# A nanobody against an ArnR1-like domain, one side chain at a time

Our target is an ArnR1-like winged helix-turn-helix domain-containing protein from Metallosphaera, possibly just one domain of it: MTTKRRGKLEIYLDILSICAMGGKKTEIMYRANLSYDLLNKYLNDLEQNGFIVTTGNLRCLTDKGQRLLDLLVKRENVRKEVEDLEFRISMMTSRAGSLKEIEISKIN

Our starting binder is a nanobody of 115 residues: QLQLVESGGGLVQAGGSMRLSCAASRNINNQLMGWHRQAPGKQRELVAKIEDDDAYMADSVKGRFTISRDNTKNTVYLQMNSLKVEDTAVYYCPALNLLPLYVYWGQGTQVTVSS

The two are predicted to dock like this:
């Protein structure tokens, strides 16, 4: 479980995922859990760089935006895969390693 | 993990009708579901979406297409009437997952409208 603040790429992933379905500004703010100012900053950046367009009141992906979303999804999947491998390695080594490190720390 | 499988596409004459289905691998109650399409050389575009009982239809298909769903079958439908050559595209059924925020896509189903 992580409670850390999201980085820029994670916020892009969230916004673009909602825009893939067509999103009103208020829906994006609520679903991506963004402040008004931060949302406007990201929406302006994404629109100016050609990743989203506004159709009526909906923000939708451009082809460029879909390509960015695909890359961000792939990046997130790789990150999760690395996390899973690290967890599995830790489970295989943690009892001996964790107990040994704790005992060394208590002596020092 | 949500898997989505579109079906029901094929070749149809202009003026005809066709119904697309999107089968989901799990319960879609309260899930935001939609239909998008991508014609050759064009950007993917939103056709319709549905969340709970609220449906949205793009202006280009209003009066001709209807989105619906059957939660007992975990399936979303797109009924397409009065088909035009301009409706020729690959049709996709995306779903927005909330935790984590992530859009799932199916493989798509081809709809070809001949004049």
């Amino acid at each position: 479980m992580t409670t850390k603040r999201r980085g820029k790429l994670e916020i892009y992933l969230d916004i673009l995922s909602i825009c893939a379905m067509g999103g009103k500004k208020t829906e994006i703010m609520y679903r991506a859990n963004l402040s008004y100012d931060l949302l406007n900053k990201y929406l302006n950046d994404l629109e100016q760089n050609g990743f989203i367009v506004t159709t009526g009141n909906l923000r939708c992906l451009t082809d460029k935006g879909q390509r960015l979303l695909d890359l961000l999804v792939k990046r997130e999947n790789v990150r999760k895969e690395v996390e899973d491998l690290e967890f599995r390695i830790s489970m295989m080594t943690s009892r001996a390693g964790s107990l040994k490190e704790i005992e060394i720390s208590k002596i020092n | 993990q949500l898997q989505l499988v579109e079906s029901g596409g094929g070749l149809v004459q202009a003026g005809g009708s066709m119904r697309l289905s999107c089968a989901a691998s799990r319960n879609i109650n309260n899930q935001l579901m939609g239909w998008h399409r991508q014609a050759p050389g064009k950007q993917r575009e939103l056709v319709a979406k549905i969340e709970d009982d609220d449906a949205y239809m793009a202006d280009s298909v209003k009066g001709r297409f209807t989105i619906s769903r059957d939660n007992t079958k975990n399936t979303v439908y797109l009924q397409m009437n009065s088909l035009k050559v301009e409706d020729t595209a690959v049709y996709y059924c995306p779903a927005l997952n909330l935790l984590p925020l992530y859009v799932y896509w199916g493989q798509g189903t081809q709809v070809t409208v001949s004049s």

The site is mostly helical. It takes in the target's Asp14 to Met21, the loop residue Gly22 and a helical stretch from Glu27 to Ala32, along with Leu58 on a strand and helical residues from Asp63 onward. Numbering runs sequentially along each chain, with no antibody scheme applied.

Every structure and every effect on binding here is a computational call, and none is measured. We compare each mutant with the current lead, which at first is the starting binder.

## CDR2 and the surface around the target's Met21

We begin with p.Lys49Leu and its consequences: predicted binding worsens sharply. In CDR2, the binder's Lys49 hydrogen-bonds to the backbone of the target's Met21 and Gly22 and forms a salt bridge with Glu27. A leucine side chain can do neither, which plausibly explains the loss, although the mutant has no reliable bound structure for us to inspect.

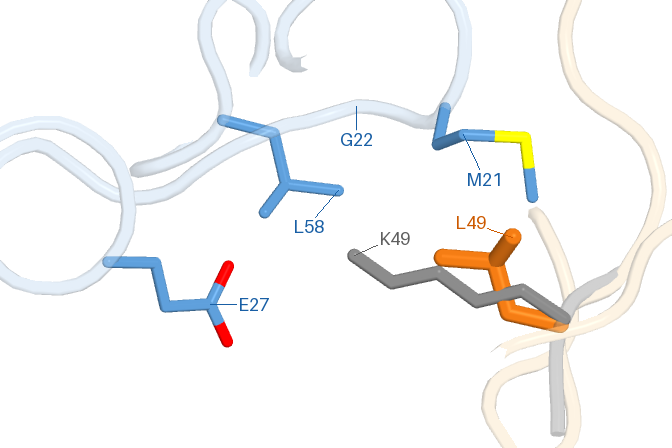
Here p.Lys49Leu is laid onto the earlier design's pose, with the old side chain gray, the new one orange, and the target's Met21, Gly22, Glu27 and Leu58 blue. Here and below, any dashes link polar atoms that lie close in one sampled model; the description keeps to bonds found in a majority of the models.

Bearing p.Tyr56Phe, the binder is expected to bind about as strongly as before. This CDR2 ring rests against the target's Leu58 with or without its hydroxyl, so the ring itself seems to be what makes the contact. The current lead keeps tyrosine.

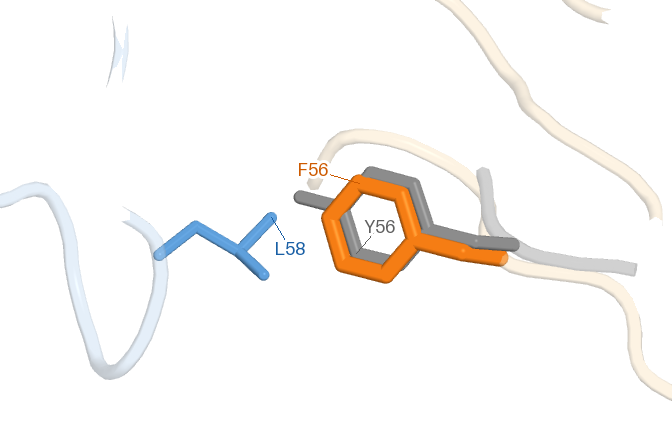
The mutation p.Tyr56Phe is shown beside the target's Leu58.

In the mutant p.Gly34Leu, computed binding is greatly diminished. The binder's Gly34, in CDR1, only grazes the target's Met21, and with leucine there the complex cannot be placed with confidence. A glycine with so little contact can look like a gap to fill, but it may be leaving room that the methionine needs.

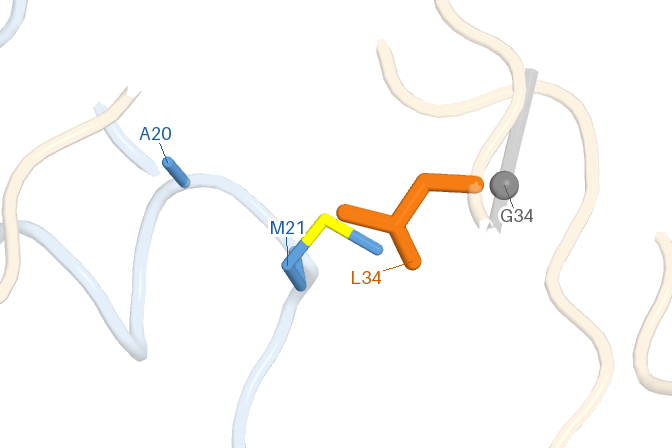
Overlaid on the earlier pose, p.Gly34Leu appears with the target's Ala20 and Met21.

## The CDRs along the target's helices and loop

After p.Leu101Ile, the binder is predicted to bind tighter. In CDR3, Leu101 lies against the target's Asp14, Ile18, Arg31 and Ala32, and isoleucine keeps all of these but Arg31. The binder's Leu98 now meets that arginine, while its His36 and Leu96 gain contact with the target's Met21. Moving the side chain's branch point may let the neighbouring residues settle more closely. This mutant becomes the current lead.

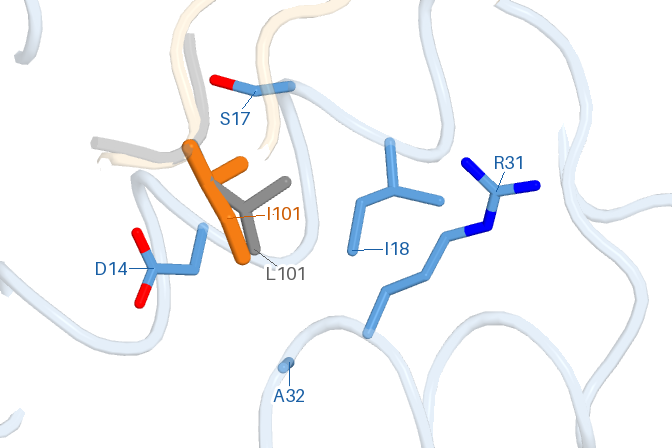
The target's Asp14, Ser17, Ile18, Arg31 and Ala32 are drawn around p.Leu101Ile.

Predicted affinity following p.Lys49Phe turns out far lower. In the current lead, Lys49 no longer shows its salt bridge, but it still hydrogen-bonds to the target's backbone at Met21 and Gly22. Phenylalanine offers bulk with no side-chain donor, and no trustworthy pose emerges. That suggests the lysine matters even without pairing with the target's Glu27.

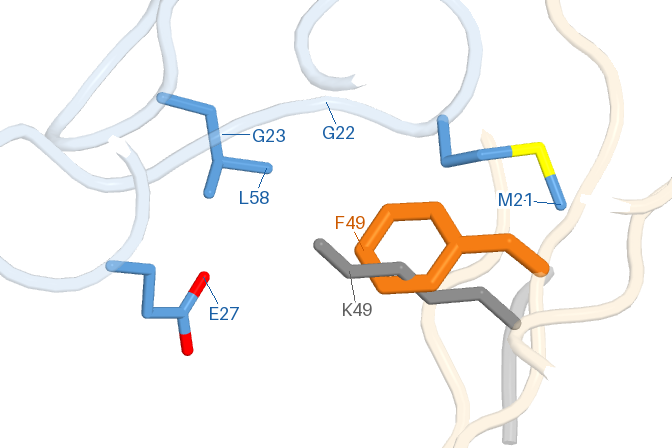
We see p.Lys49Phe with the target's Met21, Gly22, Gly23, Glu27 and Leu58.

In modelled binding, the p.Lys49Tyr variant is severely impaired. Tyrosine does bring a donor, but on the end of a rigid ring, which probably cannot follow lysine's flexible path to the target's backbone. Its own contacts are unknown, since the bound arrangement is uncertain.

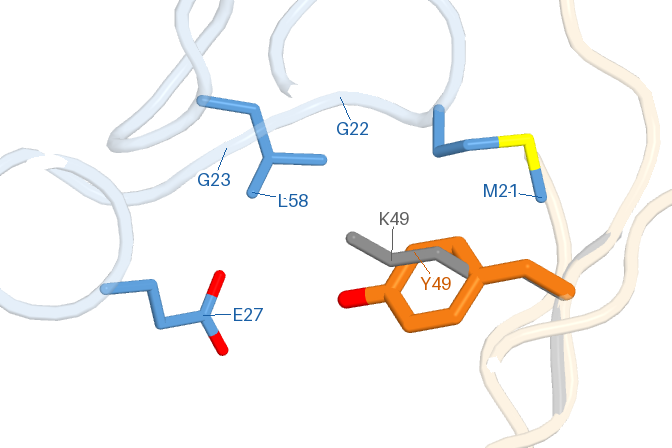
Placed on the earlier pose, p.Lys49Tyr is shown near the target's Met21, Gly22 and Glu27.

Next is p.Lys49Gln, and predicted binding worsens by a wide margin. Glutamine is flexible and can donate hydrogen bonds, yet it too gives no dependable complex. Taking leucine, phenylalanine, tyrosine and glutamine together, we can infer that the target's backbone at Met21 and Gly22 favors lysine's combination of reach and positive charge. The carbonyls at the end of a helix often suit such a group.

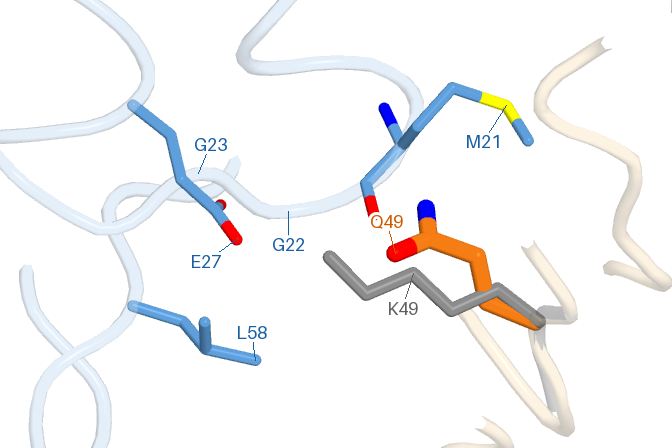
This overlay on the earlier pose shows p.Lys49Gln with the target's Met21, Gly22 and Glu27.

Carrying p.Leu32His, the binder is expected to bind less strongly. Leu32 in CDR1 makes a nonpolar contact with the target's Met21. Histidine is flatter and more polar, so it may be a poorer partner for methionine, though the mutant's placement is too doubtful to confirm that.

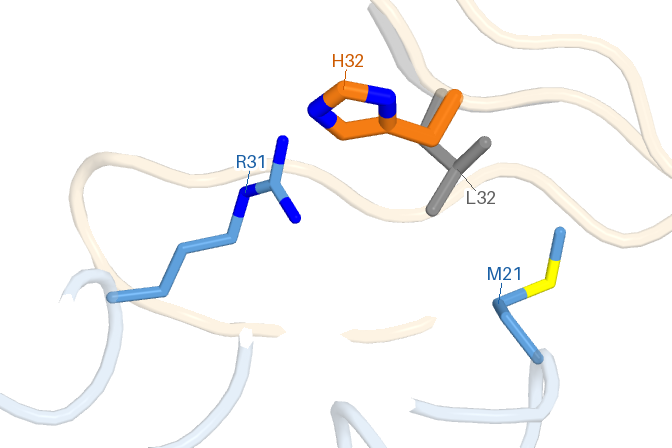
The mutation p.Leu32His appears with the target's Met21 and Arg31.

For the mutant p.Val103Ile, computed binding is enhanced. In the current lead, this CDR3 valine touches the target's Ser17, and isoleucine, one carbon larger, reaches Leu69 as well. Elsewhere, the binder's Leu46 and Lys49 come to rest against the target's Met21 as His36 loses that contact, and the binder's Tyr102 gains a hydrogen bond to the target's Asn77. The extra nonpolar reach probably helps, together with these adjustments. We carry it forward alongside p.Leu101Ile.

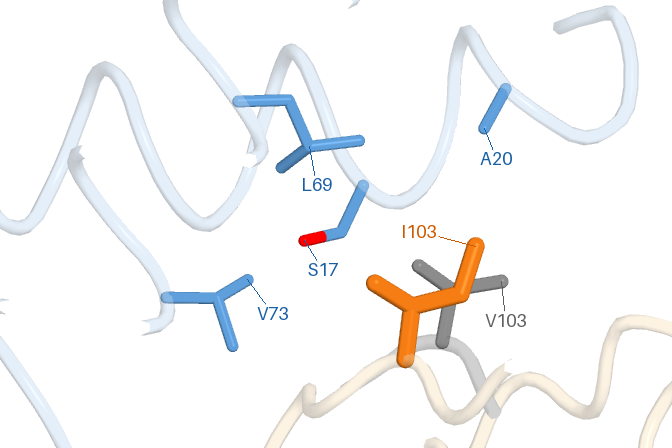
Around p.Val103Ile are the target's Ser17, Ala20, Leu69 and Val73.

After p.Leu32Ile, the prediction is for tighter binding. Both side chains sit against the target's Met21, so the contacts do not explain the gain. Isoleucine's shape may simply fit better at this CDR1 position. The mutation joins the current lead.

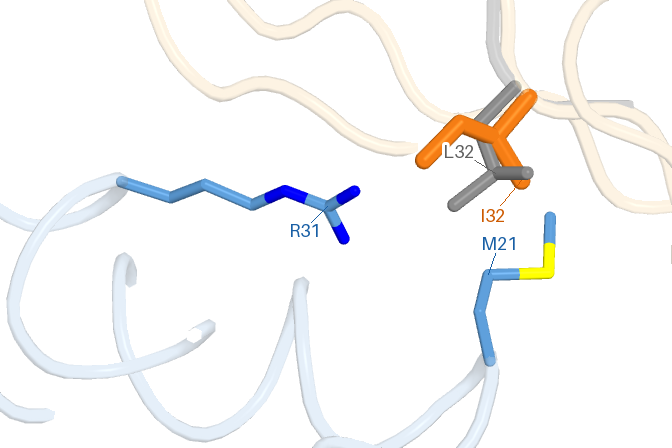
Here p.Leu32Ile is drawn with the target's Met21 and Arg31.

Modelled affinity following p.Tyr102Trp comes out higher. The CDR3 tyrosine hydrogen-bonds to the target's Asn77, whereas tryptophan spreads across Val73, Glu76 and Asn77. The binder's Ile103 also picks up the target's Ala20. A broad ring can cover the carbon portions of polar side chains, and here that coverage appears to outweigh the lost hydrogen bond. Tryptophan stays in the current lead.

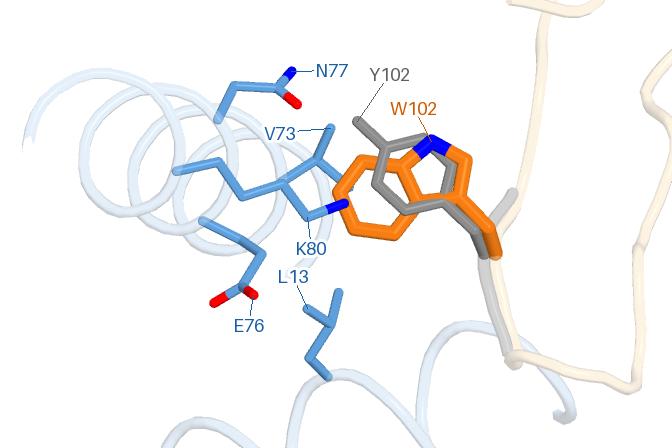
This view shows p.Tyr102Trp with the target's Leu13, Val73, Glu76, Asn77 and Lys80.

As for the p.Ile32Ala variant, its predicted binding is impaired. Where isoleucine sits against the target's Met21, alanine hardly reaches it. With leucine and histidine also in mind, we can infer that binder position 32 needs a nonpolar side chain of some size, with isoleucine the best fit among those tried.

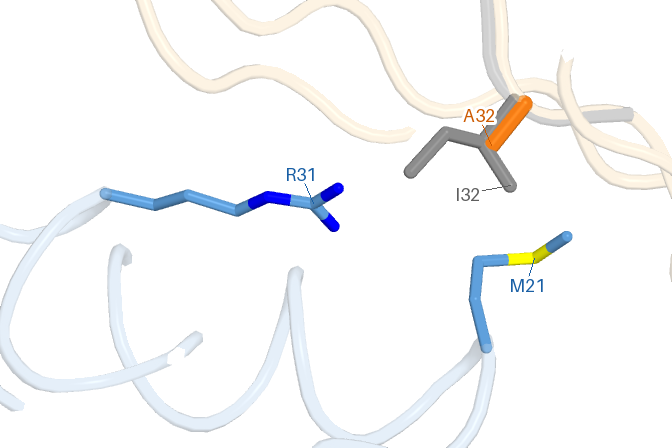
The target's Met21 and Arg31 are shown next to p.Ile32Ala.

## The target's strand at Leu58

We return to p.Tyr56Phe, now on the current lead, and predicted binding roughly holds. Either ring again lies against the target's Leu58. A hydrogen bond appears between the binder's Gln38 and the target's Asp63, but brings no clear benefit, a reminder that an added contact need not mean a better design. Tyrosine is retained.

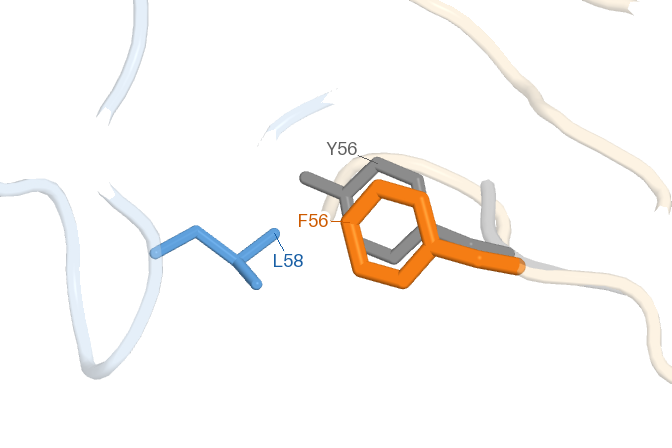
Here p.Tyr56Phe is drawn with the target's Leu58.

## The target's patch from Ser17 to Met21

With p.Leu96Asn, the binder is expected to bind far less strongly. Leu96 in CDR3 covers the target's Ser17, Ile18 and Met21. Of these, asparagine keeps only Met21, while adding a hydrogen bond to Arg31. The binder's Glu51 now lies near the target's like-charged Glu27. The binder also loses a backbone hydrogen bond from its Arg44 to the target's Asp63, and the contact of its Trp105 with the target's Ala20. The new polar bond apparently cannot repay the lost packing and these wider disturbances.

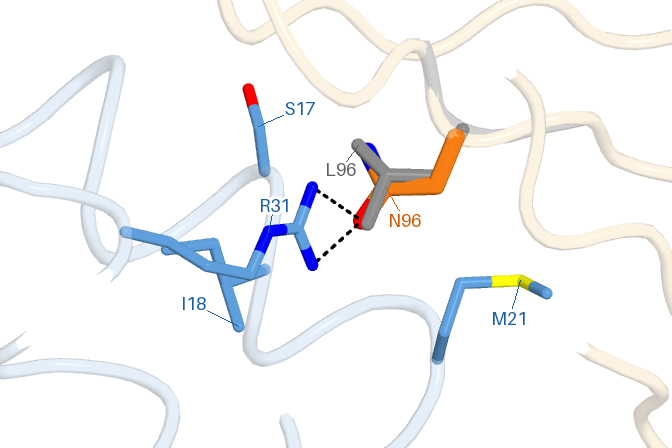
The mutation p.Leu96Asn is shown among the target's Ser17, Ile18, Met21 and Arg31.

In the mutant p.Leu96Ser, computed binding is heavily diminished. We have no credible bound structure, but serine is small and polar, and presumably cannot span the target's Ser17, Ile18 and Met21 as leucine does.

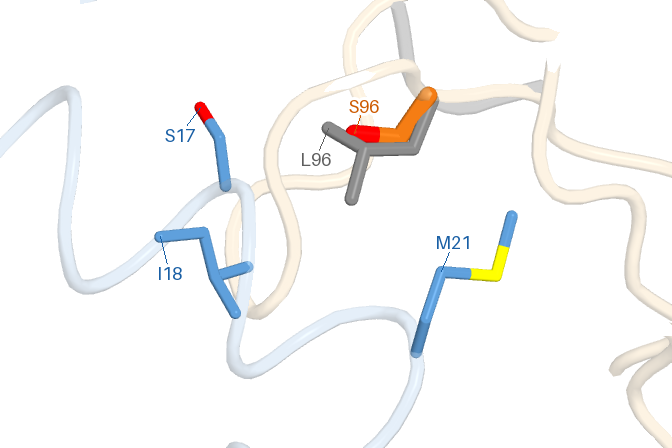
Set onto the earlier pose, p.Leu96Ser appears with the target's Ser17, Ile18 and Met21.

After p.Leu96Glu, the binder is predicted to bind much more loosely. Glutamate keeps the target's Met21, gives up Ser17 and Ile18, and forms a salt bridge with Arg31. That arginine, however, loses its salt bridge with the binder's Glu51 and its contact with the binder's Leu98. The binder's Ile101 trades the target's Ala32 for Arg31, and its His36 regains the target's Met21. The new charge pair thus seems only to displace an existing one. Asparagine, serine and glutamate all point to a need for nonpolar bulk here.

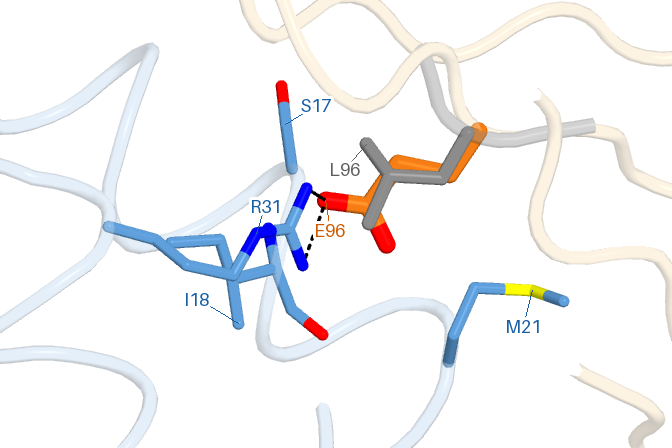
We see p.Leu96Glu with the target's Ser17, Ile18, Met21 and Arg31.

Predicted affinity following p.Gly34Glu is far lower. Glycine's faint contact with the target's Met21 gives way to a complex that cannot be modelled reliably. Since a charged side chain fares much as nonpolar leucine does, lack of space is the simplest reading.

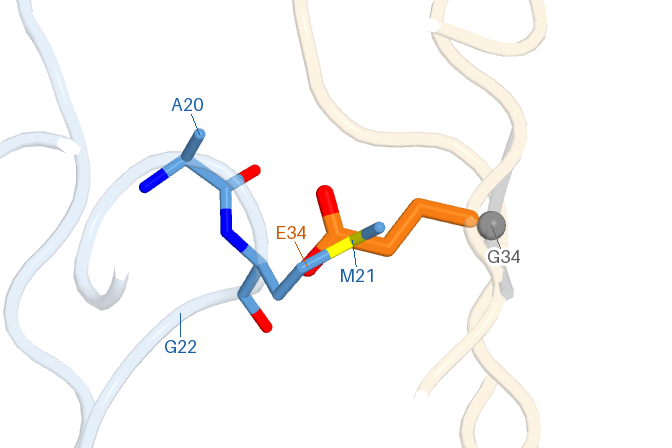
Superimposed on the earlier pose, p.Gly34Glu is shown with the target's Ala20, Met21 and Gly22.

In computed binding, the p.Pro94Tyr variant is badly impaired. The binder's Pro94, at the base of CDR3, nestles against the target's Met21, while tyrosine yields no convincing pose. The large ring may crowd the methionine, or losing proline may alter the loop's shape. This mutant cannot separate the two.

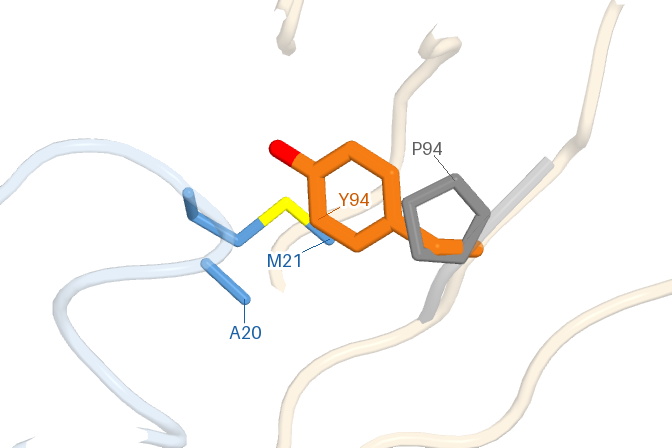
Laid onto the earlier pose, p.Pro94Tyr appears beside the target's Ala20 and Met21.

## The whole interface

The best design in the series carries p.Leu32Ile/p.Leu101Ile/p.Tyr102Trp/p.Val103Ile. Its interface is modelled with confidence and its predicted binding is far better than that of the starting binder, though whether it really binds is unknown.

Here is its sequence: QLQLVESGGGLVQAGGSMRLSCAASRNINNQIMGWHRQAPGKQRELVAKIEDDDAYMADSVKGRFTISRDNTKNTVYLQMNSLKVEDTAVYYCPALNLLPIWIYWGQGTQVTVSS

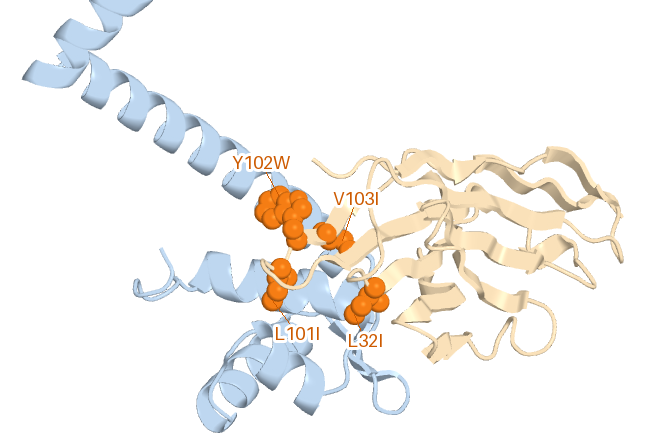
The whole final complex is shown with the target pale blue, the binder pale orange, and the side chains that differ from the start as orange spheres.

So what does this target want from a binder? The predictions favor a close, largely nonpolar fit around its Met21, supplied by the binder's Ile32, Leu46, Pro94 and Leu96, with Gly34 apparently leaving room. Along CDR3, they favor isoleucine at 101 and 103 against the helices, and a broad tryptophan at 102 over the target's Val73, Glu76 and Asn77.

Among polar contacts, they strongly favor lysine at binder position 49, reaching the target's backbone at Met21 and Gly22. The binder's Glu51 pairs with the target's Arg31, and its framework residues His36, Gln43 and Arg44 hydrogen-bond to the target's Ala20 or Asp63, although no mutant tests these directly. Binder position 56 accepts either tyrosine or phenylalanine.

The predictions argue against replacing the binder's Lys49, adding bulk at 34 or 94, and putting small or polar side chains at 32 or 96. At 96, that holds even when the replacement offers a new hydrogen bond or salt bridge. What they favor is keeping each position's chemical character while refining its shape and reach.